User: I want to understand what makes a small protein bind a NUDIX domain-containing protein from Rhodobacterales. The binder is a minibinder of 88 residues. Here are the two starting sequences.
Target: MITQLPISTNTSDKRDVRTQFAALCYRVNKKGKHKILLVTSRRSGRWIIPKGWPMNGQTPAAAAVQEAWEEAGVRGTTTGQCLGLYSYQKRHRRAAPLPIVVMVYPLAVTEMEDDFPEQGQRERKWFSPKKAAGKVQEPELARILQEFCPAAL
Starting binder: MSLKEILEKLPSNIRAKQVDFSSGLKLLYVKIRSKKAEKMPEAEIQEPGKVYFIIPLNGEEVDLSEIEELLNEKEMEALRKVVEEARR

Folding the sequences together gives this model.
């Protein structure tokens, strides 16, 4: 069983930490080099990896895989191994920013579809690991992307 | 003894790591192997017997009651020492 960190909905508690689950979507070519799929965020257009909130009855890795389908139109397999954590602050119009901790899981992409839930709402693009690390804003995410080694799975 | 050394001396079914983010957020990431989790139907699907917790280190006291349900007294005492040291 996987138990997630309790998430407080009390908006007056500025020290609450919430958790999301993200997919590092990758593919490996015949030469053993890998590419990483990034998507743009809906509002600001920043490059991120697919991510979302906990889902009832789902493991964190399964939730990450589901978000990759919904946001990027990809399917594949995961080892379920957490690759690392990063944080960002979620902005609210009327409240202090909320710190979010994101757990990252690998997704070896086997299928990529043009017809998917958030089709048209985000851009998606494959990058080399170095370029992907340079596109994201969170330092810890950039390190995860740059250091990711598919062969170590 | 440093926090790193205290972390390494946890019982073998408990692994913990302090994570410091550039934002200033600090947390303890804890993975626990527990027979109680093995008996739950959901645990048999993905990673049987393993659960994890994120314990914030910045701020007020944390409620460890969910973790206490998975550990014996000796294991829980060891974890409390780690949390106490990490929060200093």
């Amino acid at each position: 069983m996987i138990t997630q960190l309790p998430i407080s909905t009390n908006t007056s508690d500025k020290r609450d930490v919430r958790t999301q689950f993200a997919a590092l979507c990758y593919r490996v070519n015949k030469k053993g080099k890998h590419k990483i799929l990034l998507v743009t965020s809906r509002r600001s257009g920043r490059w991120i990896i697919p991510k979302g909130w906990p889902m009832n009855g789902q493991t964190p890795a399964a939730a990450a895989v589901q978000e990759a389908w919904e946001e990027a139109g990809v399917r594949g397999t995961t080892t379920g191994q957490c690759l690392g954590l990063y944080s960002y602050q979620k902005r609210h119009r009327r409240a202090a920013p909320l710190p979010i901790v994101v757990m990252v899981y690998p997704l070896a992409v086997t299928e990529m579809e043009d017809d998917f839930p958030e089709q048209g709402q985000r851009e998606r693009k494959w990058f080399s690991p170095k370029k992907a690390a340079g596109k994201v804003q969170e330092p810890e995410l950039a390190r995860i992307l740059q250091e990711f080694c598919p062969a170590a799975l | 003894m440093s926090l790193k050394e205290i972390l390494e001396k946890l019982p073998s079914n408990i692994r913990a790591k302090q994570v410091d983010f550039s934002s200033g957020l600090k947390l303890l990431y804890v993975k626990i192997r527990s027979k109680k989790a093995e008996k739950m139907p959901e645990a048999e699907i993905q990673e049987p017997g393993k659960v994890y917790f994120i314990i914030p280190l910045n701020g007020e006291e944390v409620d460890l009651s969910e973790i206490e349900e998975l550990l014996n007294e000796k294991e829980m005492e060891a974890l409390r020492k780690v949390v106490e040291e990490a929060r200093r």
How does the starting design sit on the target?

Expert: It lays its strands and nearby loops against a mostly greasy patch. Binder F21 is the centrepiece, packing on target L85, Y86, S87 and E140. Next to it, binder S22 hydrogen-bonds to target E140 through both its backbone and its side chain. Binder L27 rests on target V101, Y29 on L85 and M103, and I54 on M103. Binder Y52 covers I2, P60 and M103, P56 meets V17, and Q46 lies on T59. Structures and binding effects here all come from computer models, and no experiment has tested them. The starting design is the first reference, and each variant is compared with the best design so far.

User: Take A43L, I54E and E60P together. A43 and E60 are loop residues lightly touching target M1 and R15, and I54 is on a strand. Gain, loss or no change?

Expert: A predicted loss, so the reference stays. The model can't place this variant reliably, so its new contacts can't be read. In the reference, I54 packs on target M103. I54E puts a negative charge against that greasy side chain, which probably hurts, though the three mutations aren't separated.

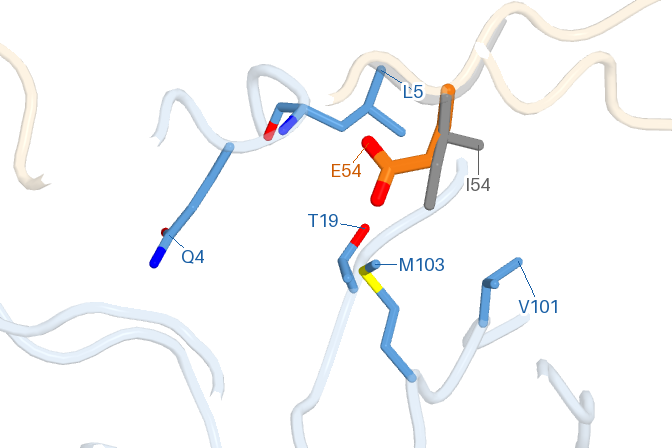
I54E laid onto the earlier design's pose, with the old side chain in gray, the new one in orange and target residues Q4, L5, T19, V101 and M103 in blue. The close-ups each come from a single predicted structure, whose polar contacts are dashed; the text counts only contacts that most of the models share.

User: Now Q46M, K50V and E60N, again on the starting design. K50 is a strand residue close to target I2. Is the binder predicted to bind the target more or less avidly?

Expert: Apparently neither; predicted binding is about the same, and the reference stays. The pose shifts, and residue 46 moves from target T59 to G80 as methionine. V50 loses the light touch on I2, while N60 stays near R15, as the glutamate did. These are all modest contacts at the rim, which may be why little changes.

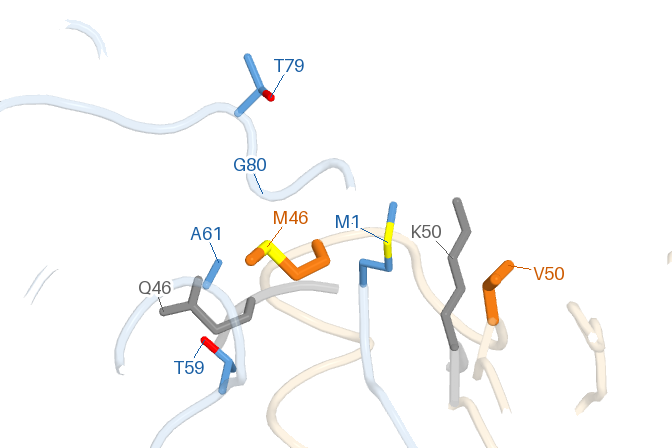
Q46M and K50V, with target residues M1, T59, A61, T79 and G80.

User: What's the likely effect of F21R with Y52T, two strand positions?

Expert: Likely a loss in binding, so the reference is kept. F21 fills the patch made by target L85, Y86, S87 and E140, and Y52 covers I2, P60 and M103. Both mutations remove an aromatic ring from a largely greasy surface, a plausible cause of the loss. The variant has no trustworthy pose, and the pair can't be split.

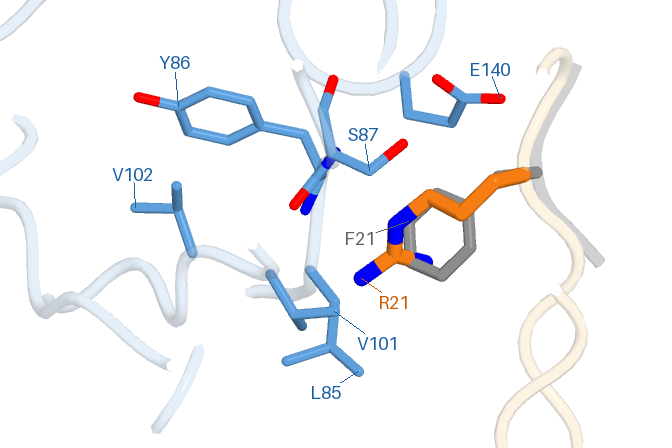
F21R laid onto the earlier design's pose, with target residues L85, Y86, S87, V101, V102 and E140.

User: Next are L27I on a strand, and A43L and E44Q in the loop. In which direction do they push binding?

Expert: Upward, by the model's estimate, and this variant becomes the reference. I27 still packs on target V101. L43 now rests on I2 and T3, where alanine only brushed M1, and Q44 comes near T3 and T59. Binder F21 also gains V101, while F53 and E66 settle on L5. The larger greasy side chain at 43 probably helps, but the credit belongs to the set.

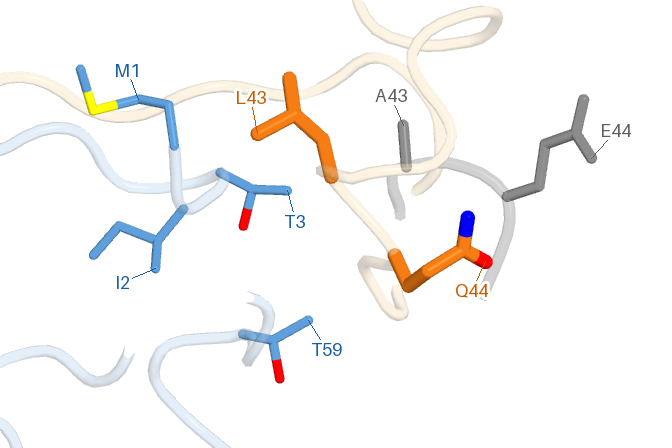
A43L and E44Q with the old binder laid onto the new pose, beside target residues M1, I2, T3 and T59.

User: On that new reference, try F21L, Y52H and F53N, all on strands. Answer with up, down, or flat: how is binding affected?

Expert: Down, and by a large margin in the predictions; the reference holds. F21 packs on target L85, Y86, S87, V101 and E140, and F53 on L5, while Y52 only grazes T3, Q4, L5 and M103. Leucine is greasy but smaller than phenylalanine and has no ring, so it may fill the patch less well. The model finds no dependable pose, and the three mutations share the blame.

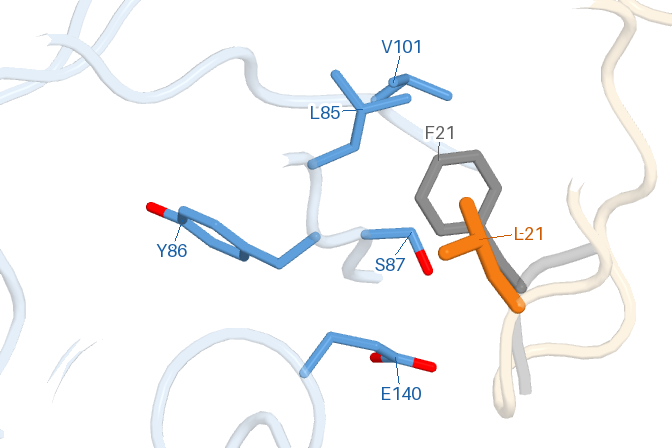
F21L, with target residues L85, Y86, S87, V101 and E140.

User: And E42K, Y52R and E60D? Residues 42 and 60 are in loops. Gain, loss or no change?

Expert: No real change is predicted, and the reference stays. The pose shifts. K42 loses E42's faint touch on target M1, and R52 swaps several light contacts for packing on Q4. D60 now packs on R15, which E60 doesn't reach. That pairing of opposite charges may offset what is lost elsewhere.

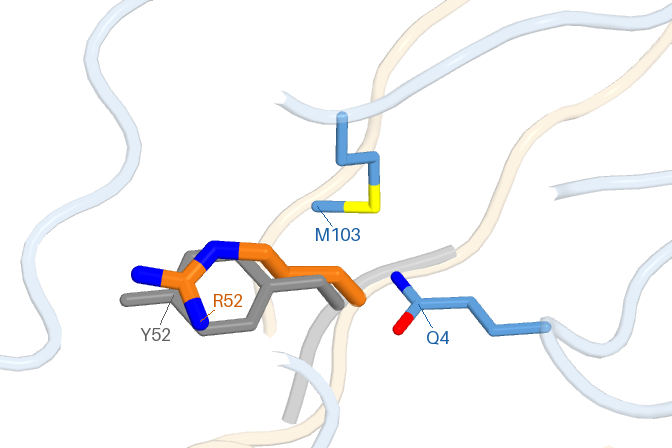
Y52R, with target residues Q4 and M103.

User: Consider F21L, L25A and I45V. L25 is on a strand, near target V17, S87, P99 and V101, and I45 is in the loop by T59. Is the binder expected to hold the target more or less avidly?

Expert: Much less avidly, it seems, so the reference is unchanged. All three mutations trim greasy side chains, so the likely cost is lost contact area, most of all at F21, which packs on five target residues. No reliable pose shows where the trimmed side chains go, and the shares can't be divided.

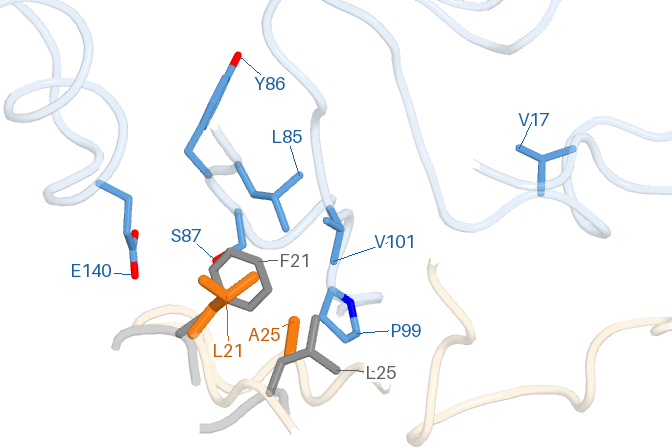
F21L and L25A, with target residues V17, L85, Y86, S87, P99, V101 and E140.

User: What's the likely effect of E42S, L43D and E60L, three loop mutations?

Expert: Likely a gain in binding, and this variant becomes the reference. As the pose shifts, S42 packs on target G57 and Q58, where E42 only brushed M1. D43 leaves I2 and T3 for the target's own F21 and P54, and its backbone hydrogen-bonds with the backbone of Q58. L60 reaches K14, and binder Y52 gains P60, while binder F53 and E66 let go of L5. Smaller side chains at 42 and 43 may let the loop sit closer, though the model tests all three mutations together.

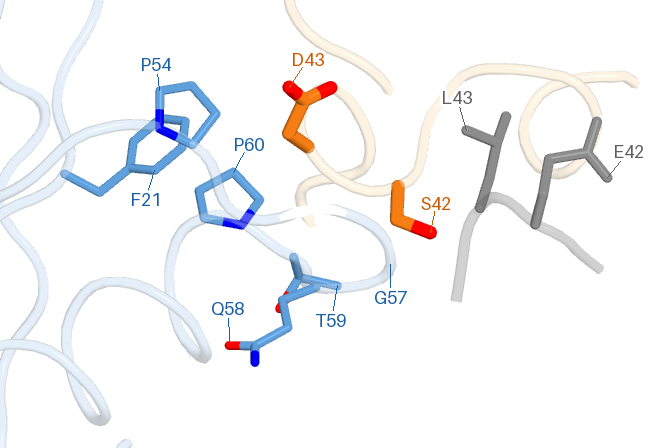
E42S and L43D with the old binder laid onto the new pose, beside target residues F21, P54, G57, Q58, T59 and P60.

User: From there, take F21L, S22H and L25M. In which direction do they push binding?

Expert: Sharply downward, on the computed ranking, and the reference stays. Before the change, binder F21 fills its usual patch, S22 makes its two hydrogen bonds to target E140, and L25 packs on V17. Histidine is much bulkier than serine and may not fit beside E140. The new pose is too uncertain to read, and F21L clouds the comparison.

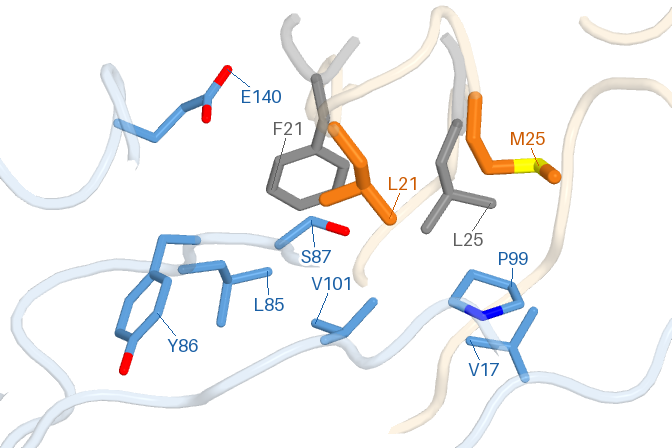
F21L and L25M laid onto the earlier design's pose, with target residues V17, L85, Y86, S87, P99, V101 and E140.

User: Now S42A and L60D in the loops. Up, down, or flat?

Expert: Up, according to the predictions, and this pair is carried into the new reference. A42 still packs on target G57 and Q58, so the contact seems not to need serine's hydroxyl. D60 gives up L60's packing on K14 and finds no lasting partner. The pose shifts, but the listed contacts don't really explain the gain.

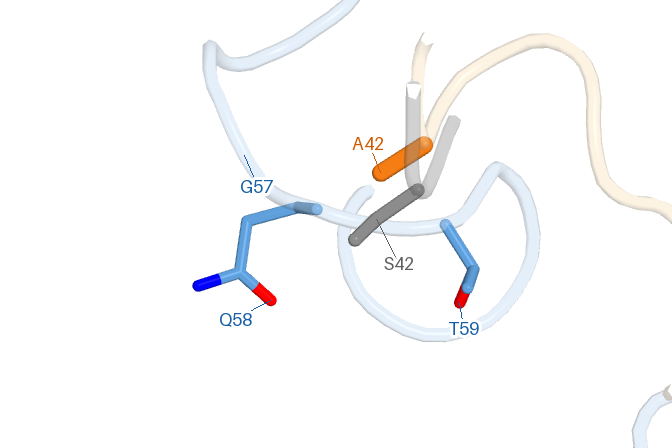
S42A, with target residues G57, Q58 and T59.

User: Then F21M, I45L and P56A. P56 sits on a strand against target V17. Gain, loss or no change?

Expert: A large predicted loss; the reference stands. M21 keeps target L85, Y86, S87 and V101 but drops E140. L45 still only skims T59 and P60. A56 trades V17 for Q4, and binder D43 comes away from the target's F21, although binder S23 gains a hydrogen bond to S87. Methionine is greasy but not aromatic, which may matter at 21, yet P56A could be just as costly.

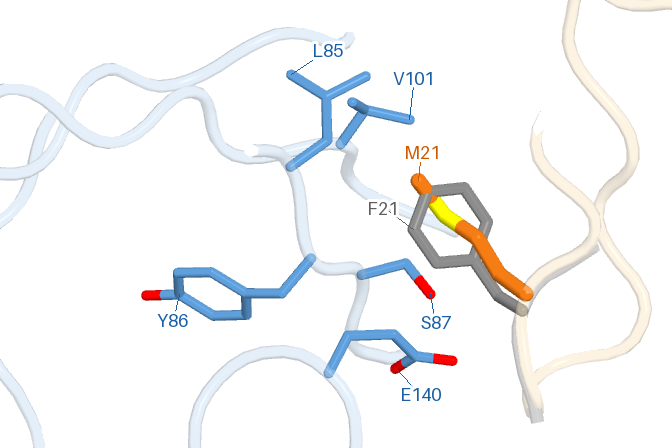
F21M, with target residues L85, Y86, S87, V101 and E140.

User: What about F21W with A42K? Is the binder predicted to grip the target more or less avidly?

Expert: Far less avidly, it seems, and the reference is kept. Tryptophan keeps the aromatic character but is larger than phenylalanine, so it may be too big for the patch. A42K puts a long, charged side chain where a small one packs on target G57 and Q58. The model settles on no clear pose, so either mutation could be the main problem.

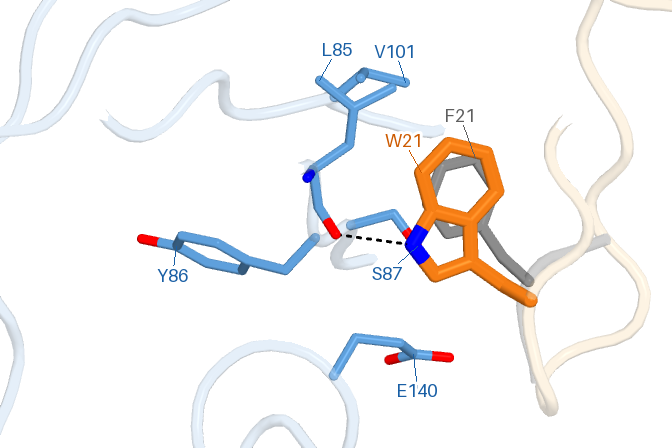
F21W, with target residues L85, Y86, S87, V101 and E140.

User: What's the likely effect of F21H, A42Y and D43Y?

Expert: Likely a heavy loss in binding, so the reference doesn't change. Histidine has a ring but is smaller and more polar than phenylalanine, a poorer match for greasy neighbours. The two tyrosines add bulk where A42 packs on target G57 and Q58, and D43 on F21 and P54. With no pose to rely on, the three effects can't be untangled.

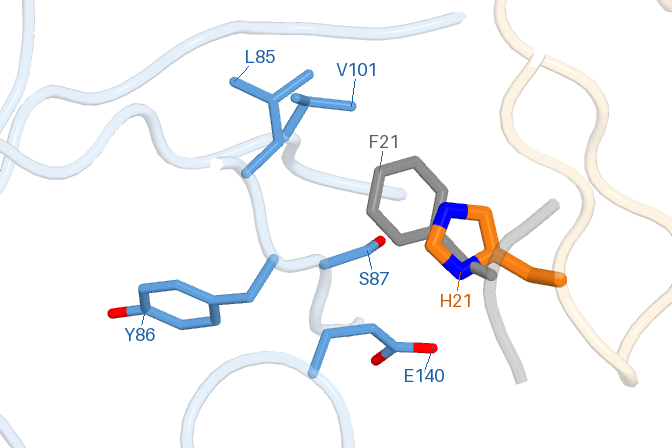
F21H laid onto the earlier design's pose, with target residues L85, Y86, S87, V101 and E140.

User: In which direction do Y52Q and L64F push binding? L64 is a loop residue with no lasting target contact.

Expert: Far downward in the predictions; the reference remains. Y52 packs on target F21, P60 and M103, and Q52 keeps only M103. The pose shifts, D43 loses the target's F21, and binder Q46 loses its hydrogen bond to Y105. F64 still touches nothing steadily. Swapping an aromatic ring for a polar chain is the likelier cause, but L64F isn't tested apart.

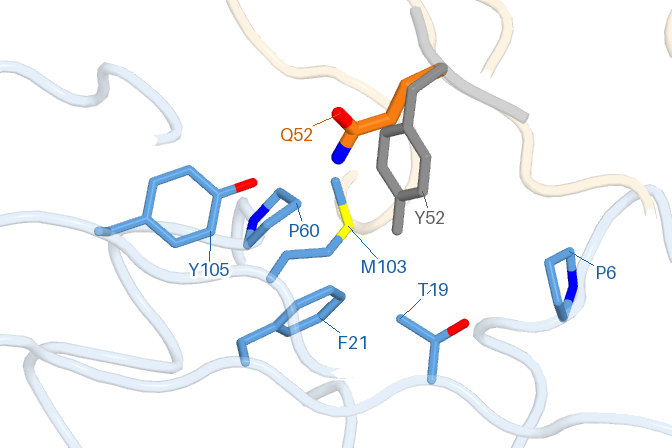
Y52Q, with target residues P6, T19, F21, P60, M103 and Y105.

User: And I45F with E61L, both in loops? Up, down, or flat?

Expert: Down, with a large predicted drop, and the reference stays. F45 only grazes target P60, losing I45's light touch on T59, and residue 61 has no steady contact before or after. A42 loses Q58 and D43 loses the target's F21, so the neighbouring loop is disturbed. Those changes look too small to account for the whole drop.

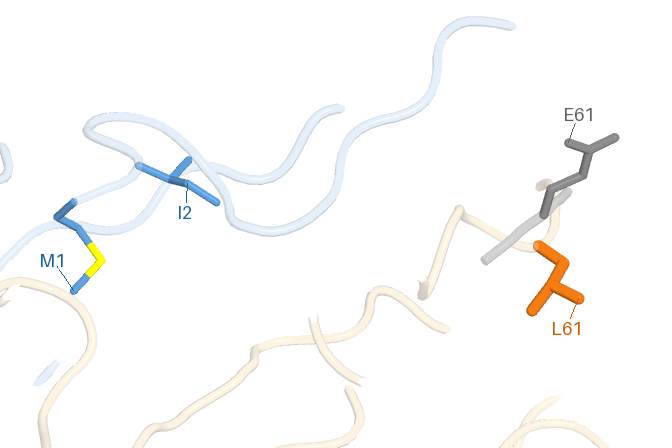
E61L, with target residues M1 and I2.

User: Take S22N in a loop and Y29Q on a strand. Gain, loss or no change?

Expert: A large loss is predicted, so the reference holds. N22 keeps the backbone hydrogen bond to target E140 and packs on P139, but the side-chain hydrogen bond is gone. Q29 only skims L85 and M103, where Y29 packs firmly. Binder I27, D43 and Y52 also lose contacts with V101, F21 and P60, though Q46 gains P60. Losing the tyrosine ring from a greasy spot probably contributes, but the two mutations come as a pair.

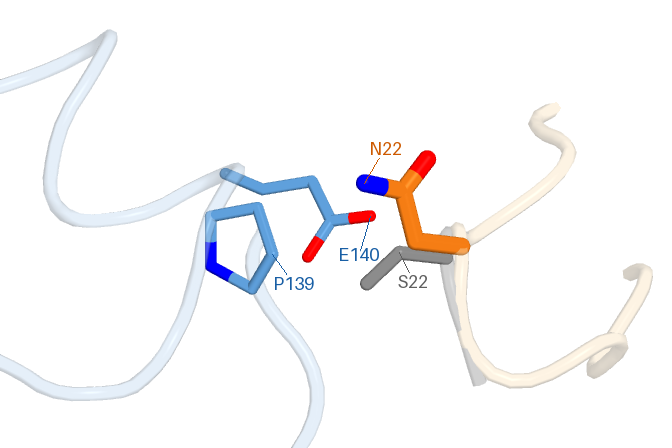
S22N, with target residues P139 and E140.

User: So which design is the best overall?

Expert: It's the variant that brought in S42A and L60D, still the reference. Compared with the start it carries L27I, E42A, A43D, E44Q and E60D, and it is predicted to bind far better.
Final binder: MSLKEILEKLPSNIRAKQVDFSSGLKILYVKIRSKKAEKMPADQIQEPGKVYFIIPLNGDEVDLSEIEELLNEKEMEALRKVVEEARR

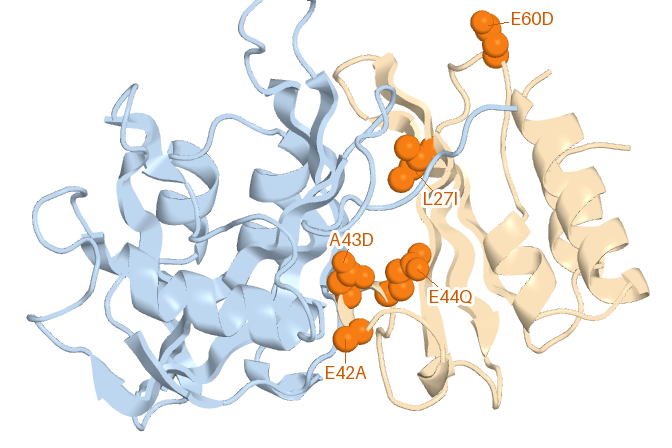
The whole final complex, target in pale blue and binder in pale orange, with the side chains that differ from the start as orange spheres.

User: What does this target want from a binder, then?

Expert: The predictions favor an aromatic, greasy core. Phenylalanine at binder position 21 is the firmest preference: arginine, leucine, histidine, tryptophan and methionine all come with losses against the patch of L85, Y86, S87, V101 and E140, though always alongside other mutations. Around it, keep greasy side chains at 25, 27 and 54, facing V17, V101 and M103, and avoid a charge at 54. Tyrosine suits 29 and 52, near M103. At 52, threonine, histidine and glutamine appear in losing sets, but arginine is tolerated once, in an earlier pose.

Beside the core, keep serine at 22 for its hydrogen bonds to E140, and proline at 56 against V17; the evidence for both comes from combined mutations. In the loop, a small side chain at 42 suits G57 and Q58, and aspartate at 43 suits F21, P54 and the backbone of Q58. Lysine at 42 is neutral in an earlier pose but part of a large loss later, and tyrosine at both positions goes with another. Position 60 is more forgiving: asparagine, aspartate and leucine all appear in neutral or better sets, and only proline appears in a worse one. Isoleucine at 45 is best left alone, since every replacement comes with a loss, although the contacts don't show why.